The target is the flagellar assembly factor FliW, from unclassified candidate division Zixibacteria.

Target sequence: MRITSLKFGEIDVPEDKIVLMAKPILGFENLKRYCIVEREDCAPFLWFQSLDDPTIVFIIVNPLYFYSEYRIEVNPKEVEELHISDVRAVETYVIVTIPSEPSQMTVNLQGPLLINTETRLAKQMVLANSEYGVKHYLLSDIERSEEPVEADAELQPVYSR

Starting minibinder: MRFRLRGGERDYEAFAEALIDLLDVAAELSGDMSPEERREWAEALRRLAERLRRWLRRRRRRR

Backbone model:
Amino acid sequence: MRITSLKFGEIDVPEDKIVLMAKPILGFENLKRYCIVEREDCAPFLWFQSLDDPTIVFIIVNPLYFYSEYRIEVNPKEVEELHISDVRAVETYVIVTIPSEPSQMTVNLQGPLLINTETRLAKQMVLANSEYGVKHYLLSDIERSEEPVEADAELQPVYSR
Amino acid sequence: MRFRLRGGERDYEAFAEALIDLLDVAAELSGDMSPEERREWAEALRRLAERLRRWLRRRRRRR
């Protein structure tokens, strides 16, 4: 499949690299097909490029790079449409928003994106029973890095990727 | 963001470096922005990257 990305120009996406949203990203319900664009010069951040609207791209990152205590409680029914046979094949990302004032950048910890890399099906979750926010200010945590991390250190590890 | 560190604050430094790289790439990528909007956006991103670089230098000196 070939598209002209507003950000990246022409992209030729192999059929086996197309990610299909079983549940779309909130506010983008008409966008079902995506690909992941990787640039080594901004790892570990990834670019989640819409194939249905070439002007739309999301910045995503595995939250465990900056929030090792991040946890997703999995109800099997909530992820049934991802057709998971191996939980190790499921990758977890959060969406990064860089607004016009970049120091106000946020991540959406309440709405992680789950991608089953075996089926290429994806879903945005809503972690309704968590204390995670949709606008977690990323730089405020870096500026407070001298403070001890106390969130849920005594709970069992979360098996999300 | 909260971050659990093993043996120190080095993981925050690695993540800050990744953010600097992201900001540099984002400043490079043009979209539907006018030339003036793109310039203002890129300058704002570069200012933030410079703040992070200064933070990293201060943190490394304390070690």
């Amino acid at each position: 499949m070939r598209i002209t990305s507003l950000k990246f120009g022409e992209i030729d996406v192999p059929e086996d690299k197309i990610v299909l949203m079983a549940k779309p990203i909130l506010g983008f319900e008409n966008l079902k097909r995506y690909c992941i664009v990787e640039r080594e010069d901004c790892a570990p951040f990834l670019w989640f490029q819409s194939l249905d609207d070439p002007t739309i791209v999301f910045i995503i990152v595995n939250p465990l790079y900056f929030y090792s205590e991040y946890r997703i409680e999995v109800n099997p029914k909530e992820v049934e449409e991802l057709h998971i046979s191996d939980v190790r094949a499921v990758e977890t990302y959060v969406i990064v928003t860089i607004p016009s004032e970049p120091s106000q950048m946020t991540v959406n910890l309440q709405g992680p994106l789950l991608i089953n890399t075996e089926t290429r099906l994806a879903k945005q979750m809503v972690l309704a029973n968590s204390e995670y926010g949709v606008k977690h200010y990323l730089l405020s945590d870096i500026e407070r890095s001298e403070e001890p991390v106390e969130a849920d250190a005594e709970l069992q590890p979360v098996y999300s990727r | 963001m909260r971050f659990r560190l093993r043996g120190g604050e080095r993981d925050y430094e690695a993540f800050a470096e990744a953010l600097i790289d992201l900001l540099d790439v984002a400043a490079e990528l043009s979209g539907d922005m006018s030339p003036e909007e793109r310039r203002e956006w890129a300058e704002a991103l570069r200012r933030l990257a410079e703040r992070l670089r200064r933070w990293l230098r201060r943190r490394r000196r304390r070690r």

All structures and outcomes here are a structural model's predictions, plausible but untested by experiment.

## Step 1: A44->L

A44, in the binder's second helix, rested against the target's P102. The substitution was predicted to worsen binding. No reliable pose emerged, perhaps because leucine fitted awkwardly beside the proline, and the starting design remained the parent.

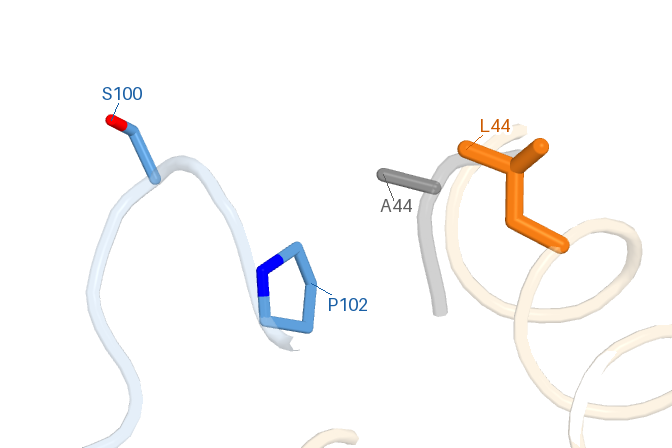
A44->L near S100 and P102, with the old side chain in gray, the new in orange and target residues in blue. Here and below, any dashes link polar atoms that lie close in one sampled model; the discussion ignores those that don't recur across predictions.

## Step 2: L22->M

In the binder's first helix, L22 lay against the target's F45, W47 and I59. Methionine was expected to hurt and was dropped. The model could not place this variant with certainty; a longer, more flexible chain may have suited this hydrophobic patch less well.

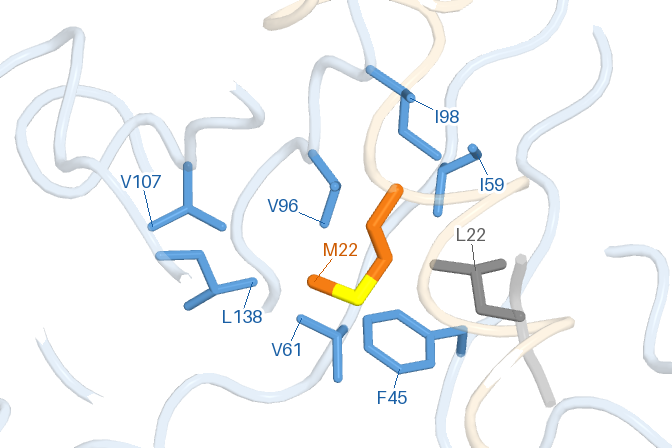
L22->M among target residues including F45, I59 and I98.

## Step 3: R4->A

The binder's loop residue R4 had no lasting contact with FliW. Its substitution was computed to be neutral, so the parent stood. Alanine made no steady contact either, suggesting that the position contributed little.

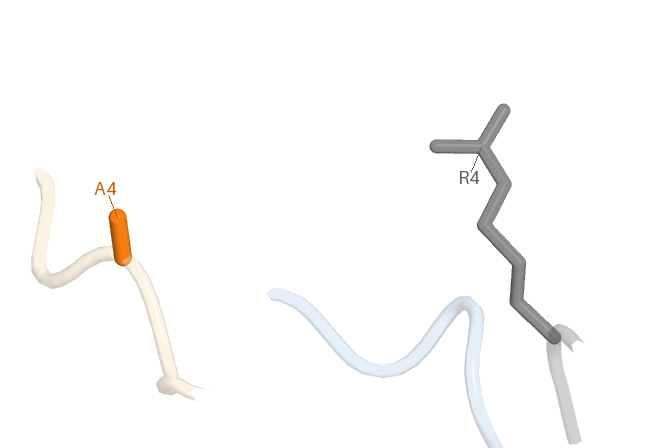
R4->A, with no target residue near enough to draw.

## Step 4: E28->A

E28, on the binder's first helix, formed a salt bridge with the target's R39 but also sat near the like-charged D41. This variant was predicted to bind worse and was set aside. Its pose was uncertain, and alanine had removed both a charge and most of a side chain, so either loss could have mattered.

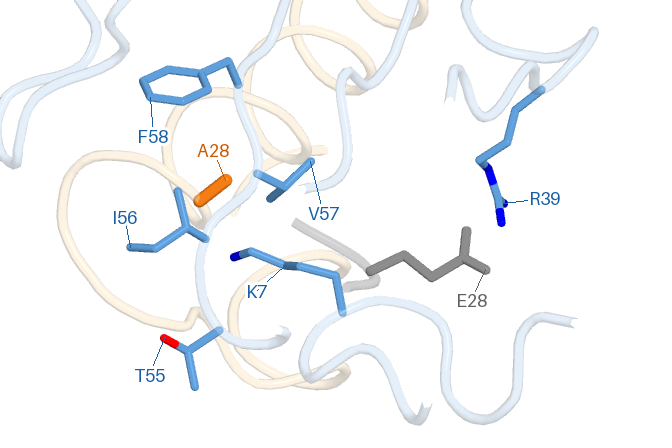
E28->A with target residues including K7 and R39.

## Step 5: L22->I

This step returned to the binder leucine touching the target's F45, W47 and I59. Isoleucine was computed to be unfavorable and was not kept. Again no dependable pose emerged. Together with methionine, it suggested that the patch preferred leucine's shape, and that hydrophobicity alone was insufficient.

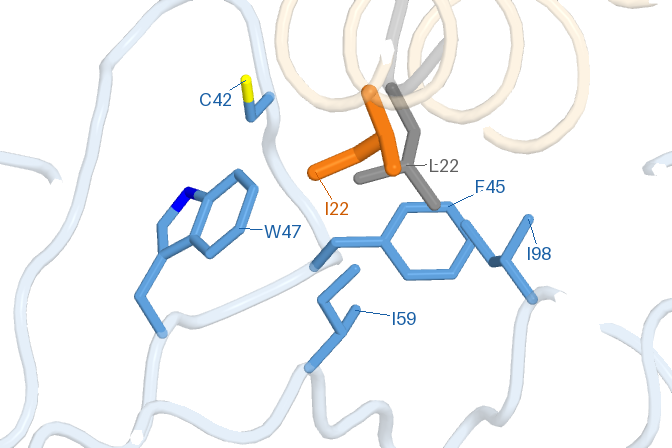
L22->I beside the target's C42, F45, W47, I59 and I98.

## Step 6: W41->Q

The binder's second-helix W41 covered the target loop at I98, P99, S100 and P102. Glutamine was expected to make little difference, and the parent stayed. It hydrogen-bonded to the backbone of P99, perhaps offsetting the lost ring, while the binder's A18 lost touch with the target's P44.

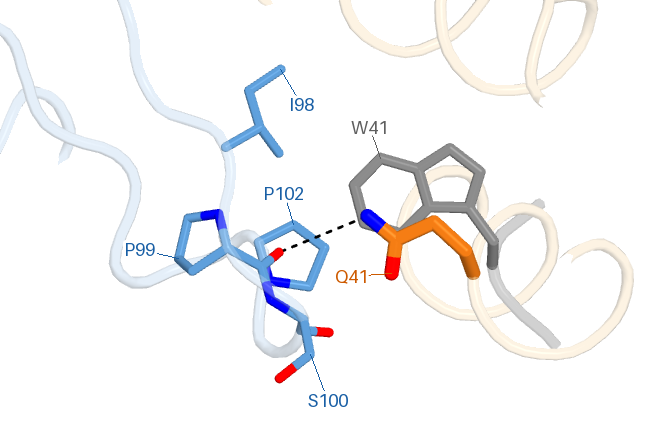
W41->Q against the target's I98, P99, S100 and P102.

## Step 7: L19->Y

L19, in the binder's first helix, leaned on the target's F45. Predicted binding was worse with tyrosine, which was discarded. The pose was unresolved, possibly because a bulky ring with a polar tip was hard to accommodate here.

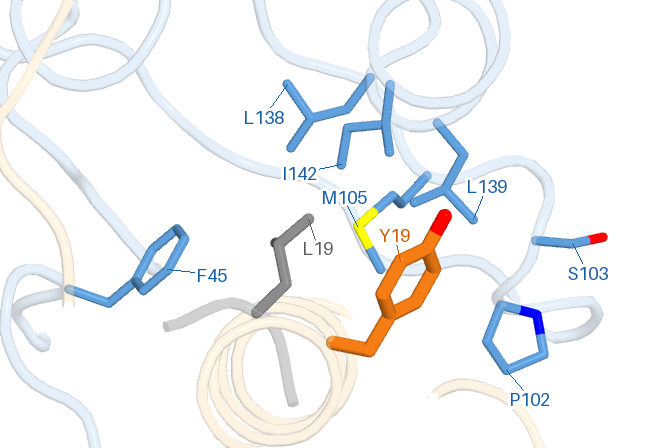
L19->Y among target residues including F45, M105 and L139.

## Step 8: R4->E/E28->M

The binder's R4 had no steady partner, whereas E28 paired with the target's R39 near D41. The combination was computed to be neutral and was not adopted. Neither new residue made a lasting contact, so the salt bridge appeared dispensable, at least in this pair. The contacts did not explain why methionine was tolerated when alanine had not been.

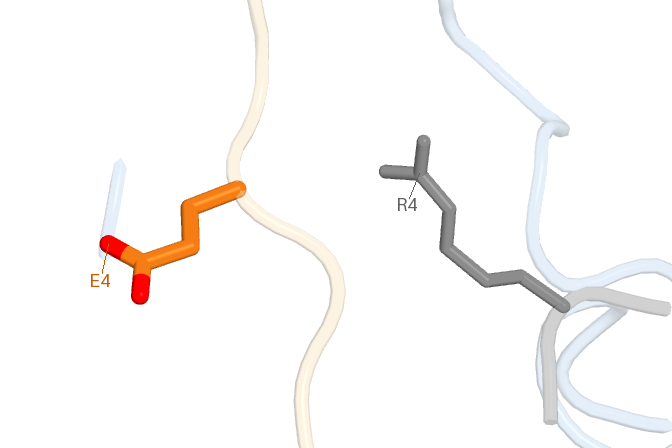
R4->E, with no target residue in drawing range.

## Step 9: F3->Y/A26->L

F3, in a binder loop, had no regular contact, and A26 in the first helix only grazed the target's W47. This design was predicted to bind better and became the parent. Y3 met the target's Y65, L26 reached W47 and I59, and the binder's L19 gained contact with the target's M105. Fuller hydrophobic packing was a plausible cause, but neither substitution was tested alone.

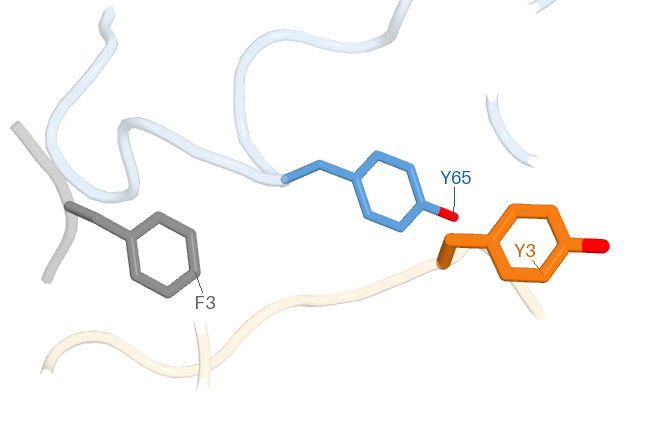
F3->Y beside the target's Y65.

## Step 10: A44->I

The binder's A44 still sat against the target's P102. Isoleucine was expected neither to help nor to hurt, and was left out. It kept that contact, but the pose shifted and the binder's W41 lost the target's P99. Extra bulk had now brought no predicted gain twice, although the contacts did not show why leucine, on the earlier parent, fared worse.

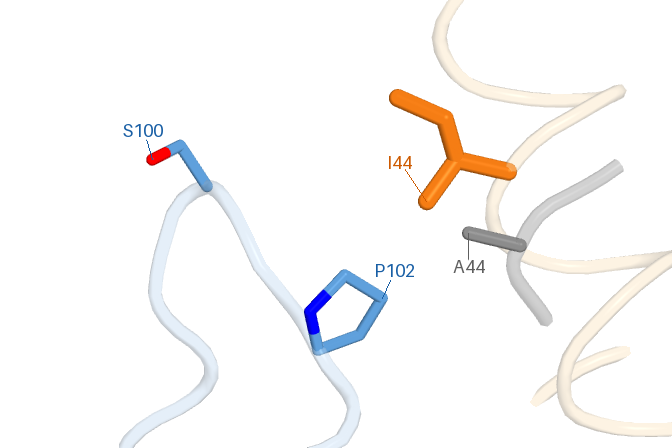
A44->I next to the target's S100 and P102.

## Step 11: L5->I/F15->H

The binder's loop residue L5 touched the target's L64 and Y65, while F15, in the first helix, nestled among F45, Y65, F66 and L138. The pair was computed to be strongly unfavorable and was rejected. No trustworthy pose remained. Polar histidine in an aromatic cluster was a likely cause, though L5->I may have contributed.

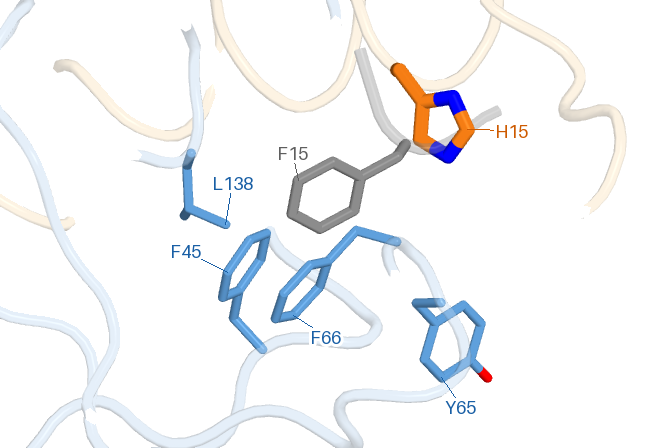
F15->H amid the target's F45, Y65, F66 and L138.

## Step 12: L19->R/R58->K

The binder's L19 contacted the target's F45 and M105, and its second-helix R58 formed a salt bridge with the target's E146. These substitutions were expected to hurt greatly, leaving the parent in place. The model found no convincing pose. Lysine preserved a charge, whereas arginine put one on a nonpolar surface, making L19->R the likelier, but unproven, cause.

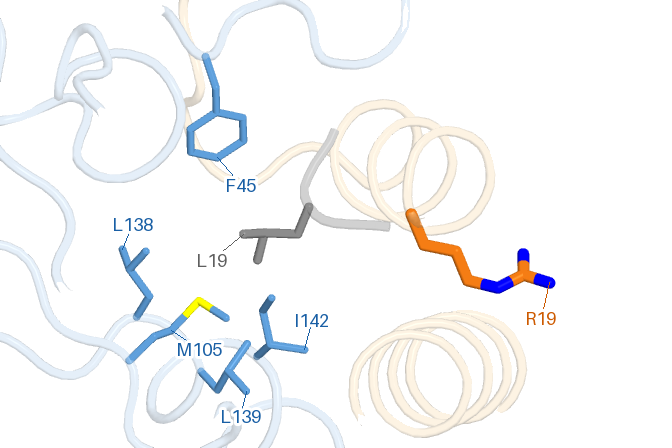
L19->R near target residues including F45, M105 and L139.

## Step 13: L19->F/L23->P

In the binder's first helix, L19 lay on the target's F45 and M105, and L23 just brushed M105. The variant was predicted to bind far worse and was abandoned. Its placement was uncertain. Proline may have disrupted the helix, since it cannot donate a backbone hydrogen bond, and phenylalanine may have crowded the interface.

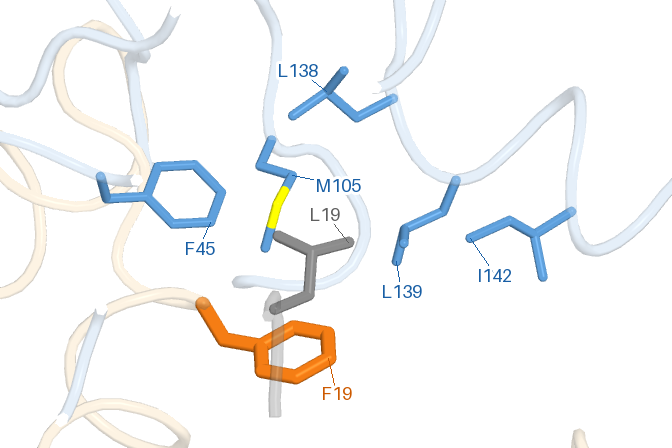
L19->F near target residues including F45, M105 and L138.

## Step 14: A42->I

A42, on the binder's second helix, had no persistent target contact. Isoleucine was computed to be strongly favorable, giving a new parent. I42 had no steady partner either, but the binder's R47 gained a salt bridge with the target's E101. Meanwhile, the binder's A18, L26 and W41 lost the target's P44, I59 and P99, respectively. These changes did not readily explain so large a gain; isoleucine may have acted indirectly by altering how the helices sat together.

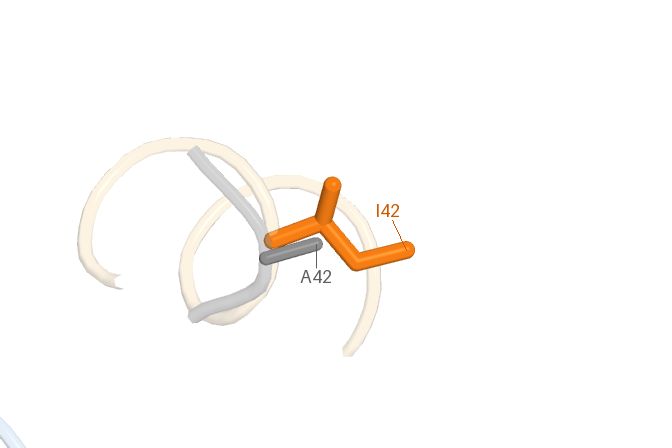
A42->I, with no target residue close enough to show.

## Step 15: R10->L

The binder's loop residue R10 skimmed the target's S68 and E69. Predicted binding was essentially unchanged, and the parent was retained. Leucine settled against the target's F66, but this extra hydrophobic contact apparently added little overall.

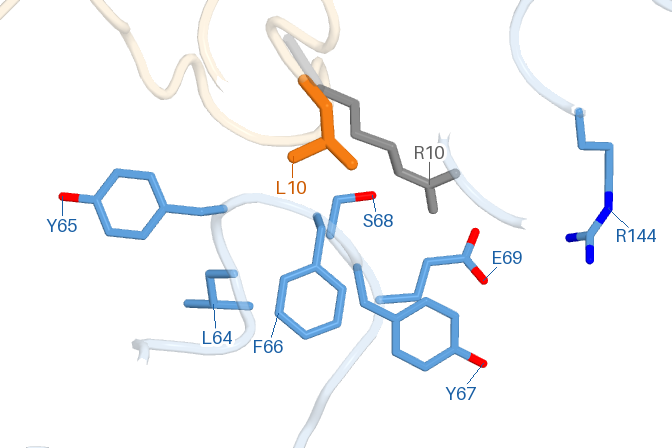
R10->L near target residues including F66, S68 and E69.

## Step 16: R4->E/L19->A

The binder's R4 still lacked a partner, while L19 rested on the target's F45 and M105. This pair was expected to hurt and was not carried forward. E4 made no steady contact, and A19 hardly reached the target's F45 and L139. The binder's L26 gained the target's I98, while L22 lost C42. Since position 4 had seemed tolerant, the missing leucine packing was the likelier cause.

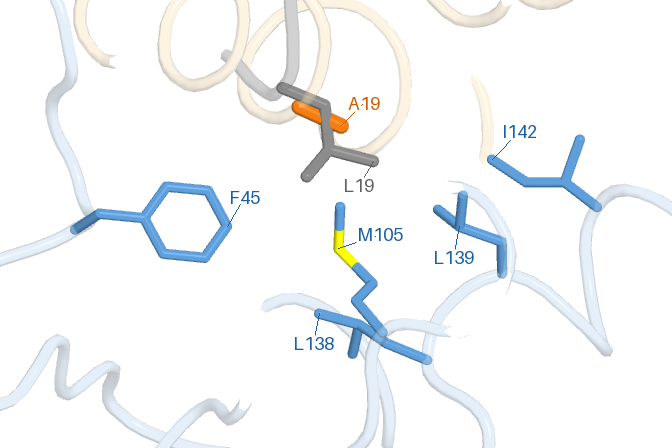
L19->A facing target residues including F45, M105 and L139.

## Step 17: E9->P

E9, in a binder loop, had no stable contact with FliW. Proline was computed to be neutral, so the parent stayed. P9 made no steady contact, but packing elsewhere changed in ways that may have canceled out. The binder's L22 gained the target's I59 and I98, and L26 gained I98, while Y12 lost I142 and F15 lost F45 and Y65.

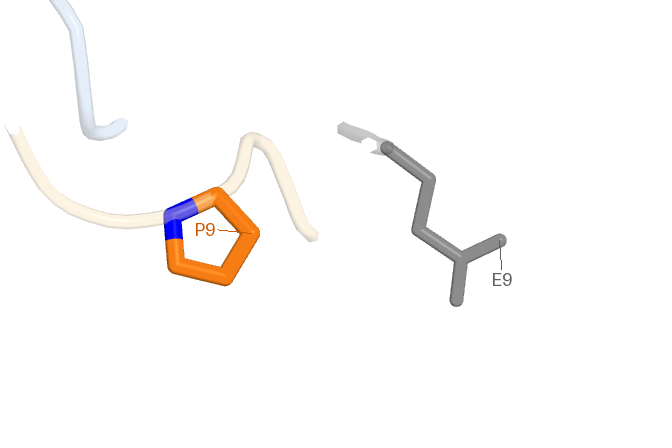
E9->P, with no target residue nearby to draw.

## The resulting design

The best design came from step 14 and carried F3->Y/A26->L/A42->I. It was predicted to bind far better than the start, with a confidently modeled interface.

Final sequence: MRYRLRGGERDYEAFAEALIDLLDVLAELSGDMSPEERREWIEALRRLAERLRRWLRRRRRRR

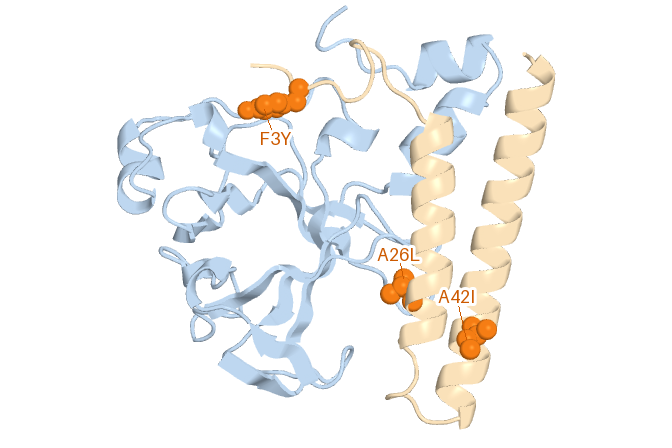
The whole final complex, with the target in pale blue, the binder in pale orange and the substituted side chains as orange spheres.

## What the predictions favor against FliW

The predictions favored a hydrophobic face on the binder's first helix. That meant an aromatic F15 against the target's F45, Y65, F66, L138 and I142, leucine at 19 against F45 and M105, and leucine at 22 against C42, F45 and W47. The binder's V25, L26 and L29 extended this face over the target's W47.

On the second helix, the binder's W41, A44, L45 and L48 surrounded the target's P102, with glutamine tolerated at 41 and no gain from enlarging 44. Isoleucine was strongly preferred to alanine at 42, despite lying outside the interface. The binder's Y12 and W55 covered the target's I142. Its R47, R51, D32 and E28 paired with the target's E101, E143, K7 and R39, respectively, although only the last bridge was probed and it seemed replaceable.

The predictions argued against replacing L19 or L22, even with other hydrophobic residues, and against alanine at 28 or leucine at 44. Histidine at 15 and proline at 23 also looked risky, though each was tested only in a pair. Loop positions 4, 9 and 10 tolerated the substitutions tried but offered no predicted gain.